Engineer: The target is a response regulator from Hyphomicrobiales, possibly just one domain: MNALLRLVPAGPPRRAGHIASKTTTEQPGNGHQRPSTVLVVEDEILIRMPVADYLRDCGYRVLEASNAAEAQALFRASEPIEIVFSDVNMPGGMNGFALAQWVRQEYPDVRIILTSGIASTARNAEQVCAEGSFLEKPYSYEALAAHIKRLLAAGV

The starting design is a 65-residue minibinder: SISLRIEYGGETFVYEREGDAAFVYKEKDPNIALMFQVDEEITDEEEIKEEALEIVKEFAAFMSQ

Co-folded model of the target and the binder:
Amino acid sequence: MNALLRLVPAGPPRRAGHIASKTTTEQPGNGHQRPSTVLVVEDEILIRMPVADYLRDCGYRVLEASNAAEAQALFRASEPIEIVFSDVNMPGGMNGFALAQWVRQEYPDVRIILTSGIASTARNAEQVCAEGSFLEKPYSYEALAAHIKRLLAAGV
Amino acid sequence: SISLRIEYGGETFVYEREGDAAFVYKEKDPNIALMFQVDEEITDEEEIKEEALEIVKEFAAFMSQ
């Protein structure tokens, strides 16, 4: 029904997590940092490999999983993972939302970005098909990398 | 870039648009976000607000399960 919608005027982006960033343009600390590890969970290799490669070019250590069970195994066997980037719609017994809940329960400091092939816009399949050219990539790599950077800056 | 705060169901959500992508998360729980693709050619403020509200409703329904 008619929810009361309150909007803040558009302006410069505010940092998530209420980080009180000063004028520092460098990484926190003294610059002796190892790369942060991003786990990419996506069942389609043609979607997974390009985003993983892009994030590696950005300087991240990237682990890949094709399903939730592989992701869980990597958590148990790998060095600490700082961010999970997962598709919501994965075949098998556990989807991306269920994986996210498990990660929050077992590894509460890990940040999670979920992506859905089903956009929340009111597009129907005919509109998508009529556009003809919109099956290339499901998301912007630059926007993803920018958001990852903000999430990591919000932490320790 | 466009950033909106949306009140829904007693919670405050943040919608951030960056290029052709947008992110939605709870203001009090930014460590889990939903990312989705948007048409960056749409700049009408009312259309953006309607899109953001629909996504917030969907995200809120998931987060309450």

How does it sit?

Analyst: Every structure and binding effect here is computed, with nothing measured. Residues numbered above 65 are the target's, and lower ones are the binder's unless I say otherwise. N31, A33 and M35, along the binder's fourth strand, make backbone hydrogen bonds with the target strand carrying I112 and L114. F23 and Y25 rest against H147 on a target helix, and F62 meets F97. E16 and E18 form salt bridges with R150, and D29 with R104.

Engineer: Does A to L at position 21, with A to Q at position 33, undermine what the start does well?

Analyst: No, it is predicted to build on it. On the third strand, A21 only grazes the target, while leucine reaches Y139, A143 and L144. Q33 keeps the backbone pairing and adds a hydrogen bond to H147 and contact with L151. The pose shifts, and loop residue D20 gains a hydrogen bond to the S140 backbone. Both larger side chains plausibly fill unused space, though their shares are unclear. This becomes the reference, the best design so far.

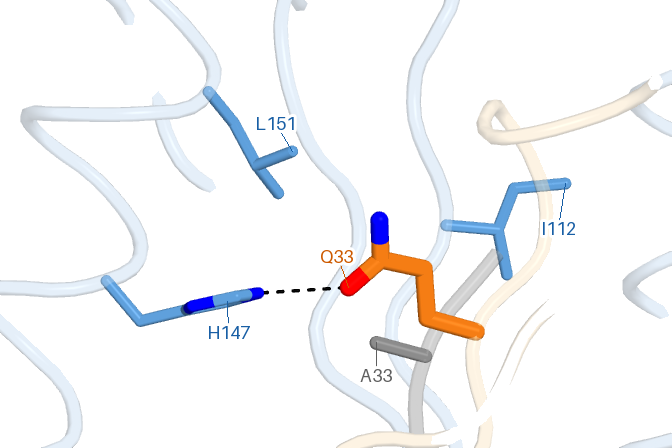
A to Q at position 33 near I112, H147 and L151, with the old side chain gray, the new orange and target residues blue. Each close-up shows one of several predicted models, with close polar atoms joined by dashes; the description keeps to bonds found in a majority of the models.

Engineer: Explain what L to F at position 21 and I to M at position 32 do to binding.

Analyst: They impair predicted binding. F21 touches Y139 and S140 but loses A143 and L144, so a rigid ring may fit less well than leucine. M32, on the fourth strand, adds A100 to its contacts, but the pose moves and N31 loses a hydrogen bond to R111. The reference stays.

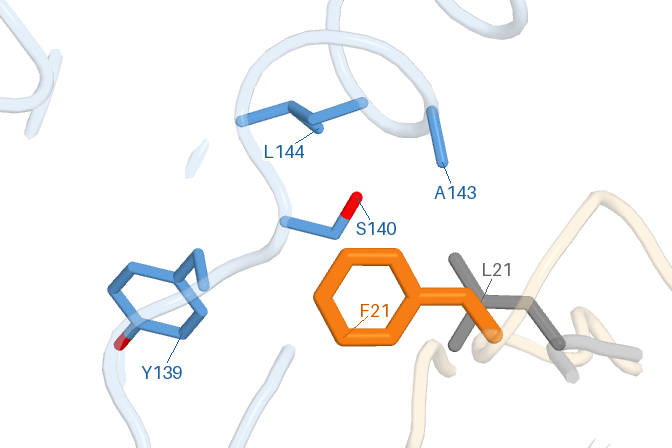
L to F at position 21 near Y139, S140, A143 and L144.

Engineer: Could G to E at position 19 weaken the interaction?

Analyst: Unlikely; it should strengthen it. This loop glycine has no stable contact. In a shifted pose, glutamate hydrogen-bonds to S140 and lies against A143, apparently outweighing repulsion from nearby E142. This is the new reference.

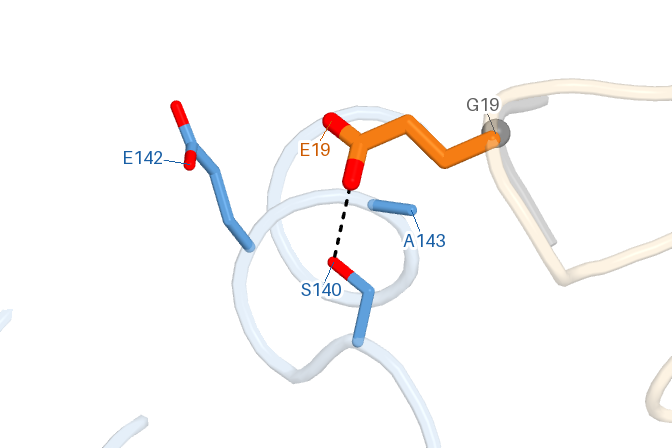
G to E at position 19 near S140, E142 and A143.

Engineer: With E to D at position 18 and D to Q at position 20, does the design retain less affinity?

Analyst: Yes, far less in the prediction. D18, on the second strand, still pairs with R150. But Q20 gives up aspartate's backbone hydrogen bond and Y139 contact, while E19 loses its bond to S140 and L21 leaves Y139. I suspect the disturbed loop, though the mutations aren't separated.

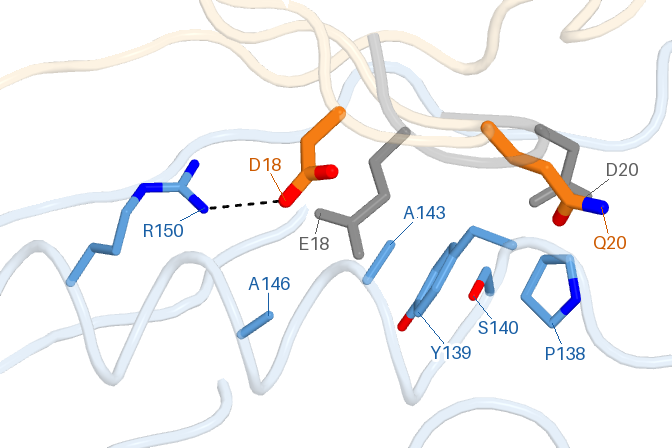
E to D at position 18 and D to Q at position 20 near Y139, S140 and R150.

Engineer: Do F to Y at position 23 and D to N at position 29 undermine the reference?

Analyst: Yes, the modelled binding drops. Tyrosine keeps H147 but loses phenylalanine's contact with I113, and neutral N29 forfeits its loop's salt bridge with R104. Either loss could matter.

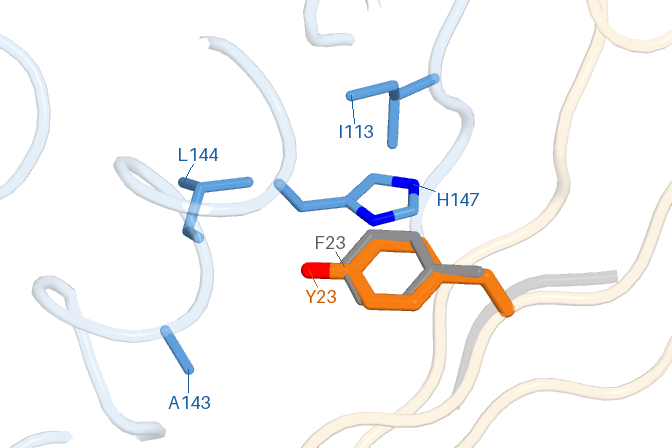
F to Y at position 23 near I113 and H147, with the old binder laid onto the new pose.

Engineer: Explain the effect of F to Q at position 23 with N to S at position 31.

Analyst: Predicted binding is severely impaired. No reliable pose emerges, so there are no new contacts to read. Glutamine removes the ring against I113 and H147, and serine alters the loop residue that pairs with I112's backbone.

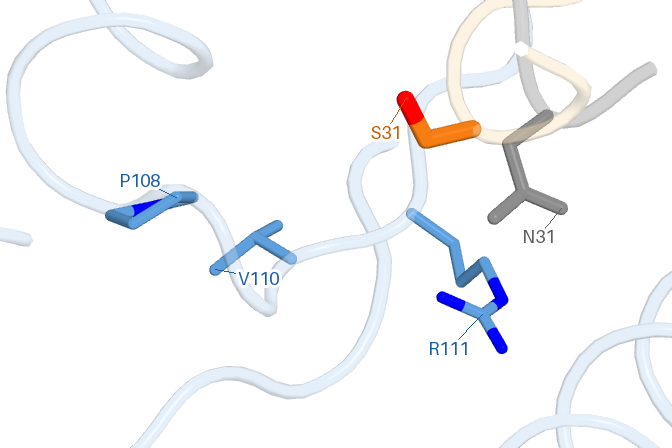
N to S at position 31 near P108, V110 and R111.

Engineer: Could D to G at position 20 and M to I at position 35 weaken the interaction?

Analyst: Yes, they likely weaken it greatly. Glycine loses aspartate's hold on Y139 and S140, and E19's bond to S140 goes too. I35 keeps its backbone pairing and F85 contact but trades Y139 for I113. Both positions let go of Y139, which may explain the drop.

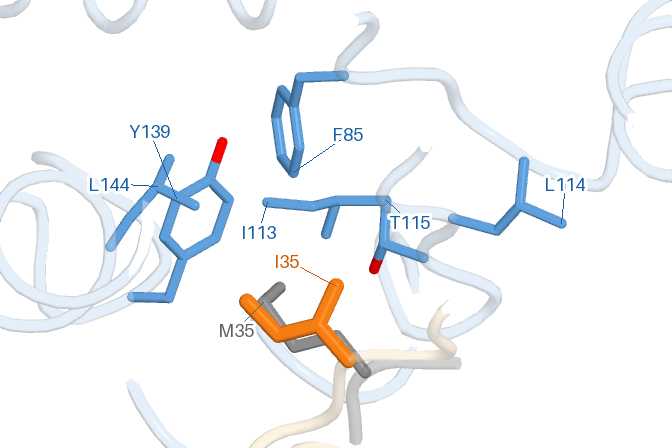
M to I at position 35 near F85, I113, T115 and Y139.

Engineer: Does the design with D to L at position 20 and Q to L at position 37 retain less affinity?

Analyst: Yes, much less is expected, and its placement is unresolved. Leucine's side chain cannot supply D20's hydrogen bond. Q37, on the fourth strand, lies against Y139 in the reference. This pair alone cannot apportion the loss.

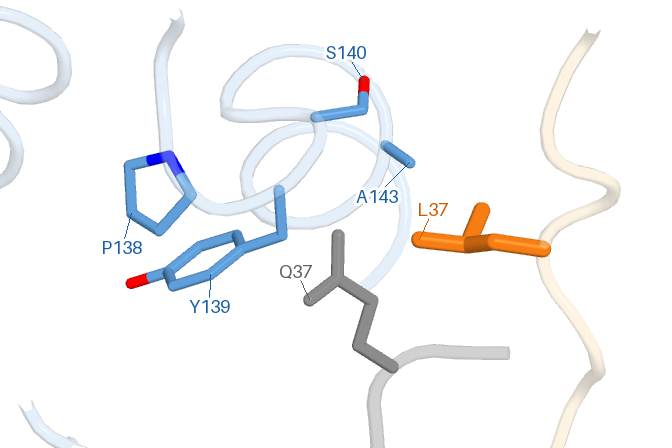
Q to L at position 37 near P138 and Y139, with the variant laid onto the earlier design's pose.

Engineer: Do E to K at position 16 and E to V at position 18 undermine the reference?

Analyst: Yes, they are predicted to. On the second strand, E16 only brushes H147, and lysine finds no steady partner. V18 touches A143 in a shifted pose but loses the R150 salt bridge. Removing two negative charges near that arginine is a plausible cost.

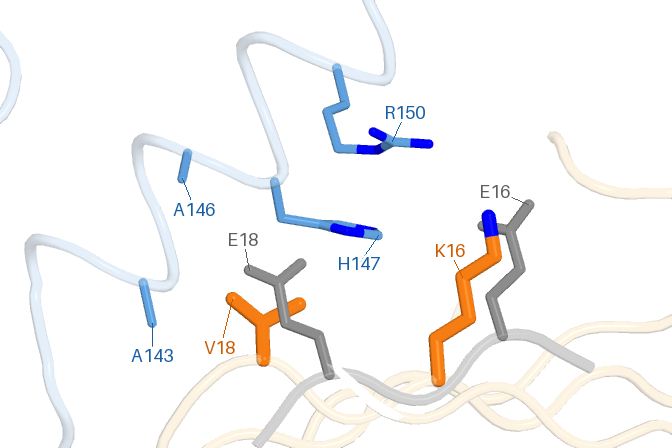
E to K at position 16 and E to V at position 18 near A143, H147 and R150.

Engineer: Explain what E to F at position 18 and D to A at position 20 do.

Analyst: They sharply impair computed binding, leaving no dependable pose. Neither replacement can make the original polar link, to R150 or S140 respectively.

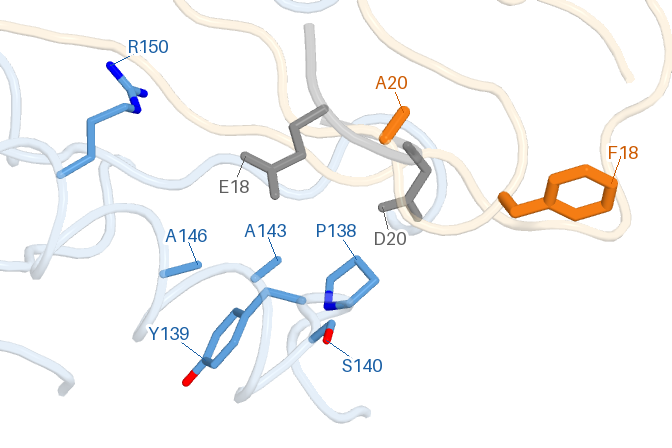
E to F at position 18 and D to A at position 20 near Y139, S140 and R150.

Engineer: Could F to I at position 62 weaken the interaction?

Analyst: Unlikely; it should stay similar. This helix position loses V88 but keeps F97, suggesting that a smaller hydrophobic side chain suffices. The reference keeps phenylalanine.

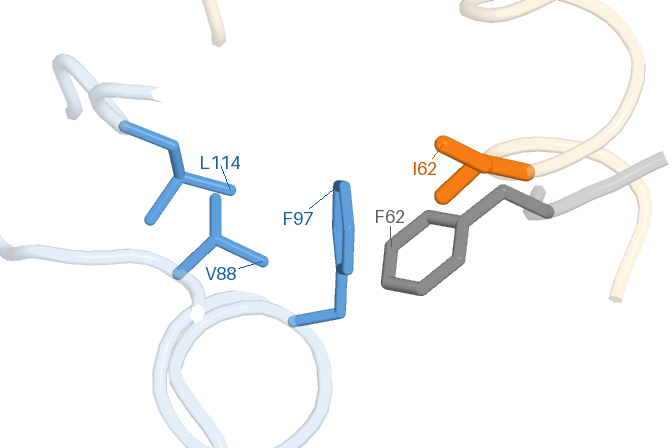
F to I at position 62 near V88, F97 and L114.

Engineer: With F to Y at position 36 alongside F to I at position 62, is less affinity retained?

Analyst: No, about the same is predicted. I62 again holds F97. Position 36, on the fourth strand, goes from skimming S116 to skimming I118, so its new hydroxyl seems to matter little. Neither mutation is kept.

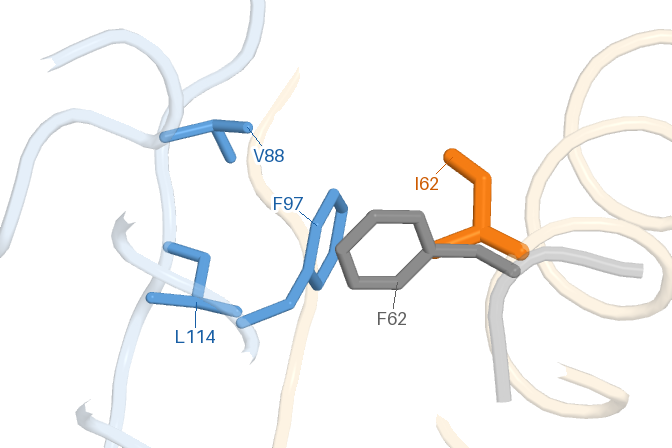
F to I at position 62, in the double mutant, near V88 and F97.

Engineer: Does Q to L at position 37 alone undermine the reference?

Analyst: No, it keeps pace in the model, without replacing it. Leucine rests on Y139 as glutamine does. That points to position 20 as the likelier cause of the loss when both become leucine.

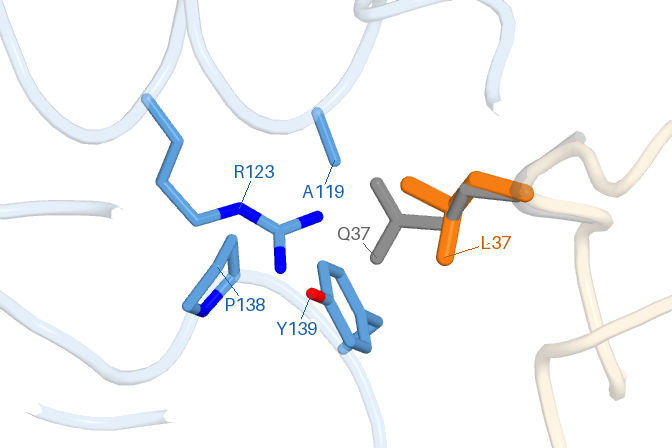
Q to L at position 37 near P138 and Y139.

Engineer: Explain the effect of F to L at position 23 with L to P at position 34.

Analyst: Predicted binding falls steeply. L23 still meets I113 and H147. L34 covers L114, T115 and S116, whereas proline scarcely reaches L114. The pose moves, and Q33 loses its bond to H147. Proline lacks a backbone NH and distorts strands, making it the likelier culprit.

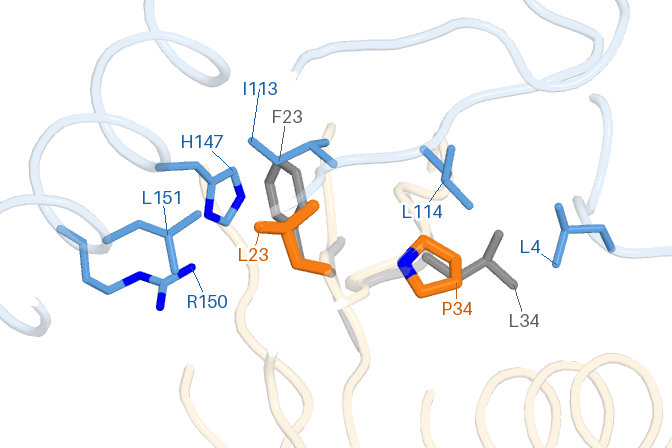
F to L at position 23 and L to P at position 34 near I113, L114 and H147, with the old binder laid onto the new pose.

Engineer: Could L to M at position 34 and S to A at position 64 weaken the interaction?

Analyst: Unlikely; they should strengthen it, though the contacts don't show why. M34 keeps L114 and S116 but drops T115, and Q37 leaves Y139. Helix position 64 has no lasting target contact either way, although alanine generally favors helices. Both mutations enter the reference.

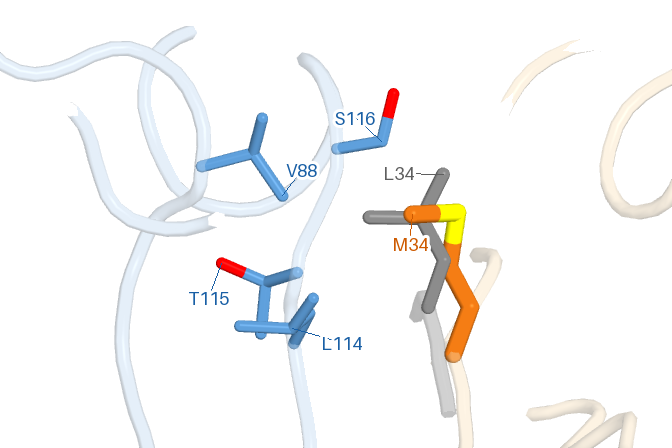
L to M at position 34 near L114, T115 and S116.

Engineer: Does the design with I to L at position 2 and L to F at position 21 retain less affinity?

Analyst: Yes, far less by prediction. The first strand's I2 grazes the target's L7 and V8, and leucine loses even that. F21 keeps A143 and adds S140 but leaves Y139 and L144, while E19 and D20 lose packing. Both designs with F21 lose L144, suggesting a poor fit, though neither isolates it.

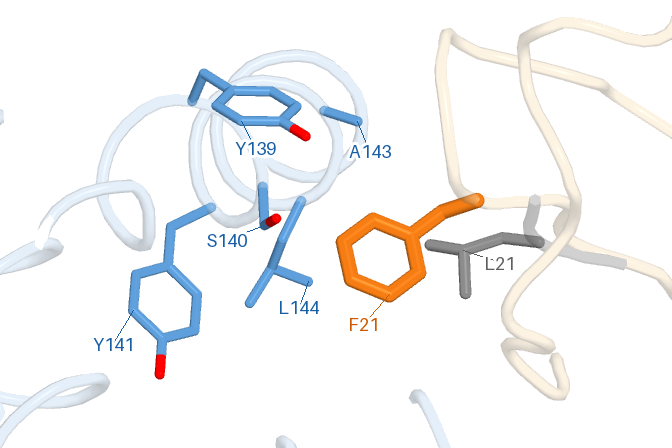
L to F at position 21 near Y139, S140, A143 and L144.

Engineer: Which design is best overall?

Analyst: The one carrying E19, L21, Q33, M34 and A64, with a confident modelled interface and much better predicted binding than the start: SISLRIEYGGETFVYEREEDLAFVYKEKDPNIQMMFQVDEEITDEEEIKEEALEIVKEFAAFMAQ

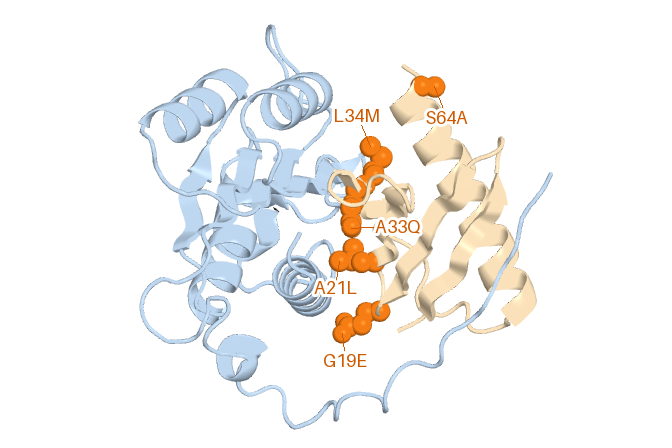
The final complex, with the target pale blue, the binder pale orange and side chains that differ from the start as orange spheres.

Engineer: What does this target want from a binder?

Analyst: The predictions favor a strand paired with I112 and L114 through positions 31, 33 and 35, with Q33 reaching H147 and methionines at 34 and 35. Hydrophobic L21 and F23 cover the surface around Y139, L144 and I113. E19 and D20 hydrogen-bond to S140, while acidic E18 and D29 meet R150 and R104. Positions 36, 37 and 62 tolerate the substitutions tried.

The predictions argue against replacing D20, removing those salt bridges, or placing a ring at 21, a polar group at 23 or proline in the pairing strand. Each warning rests on paired mutations, so individual blame remains an inference.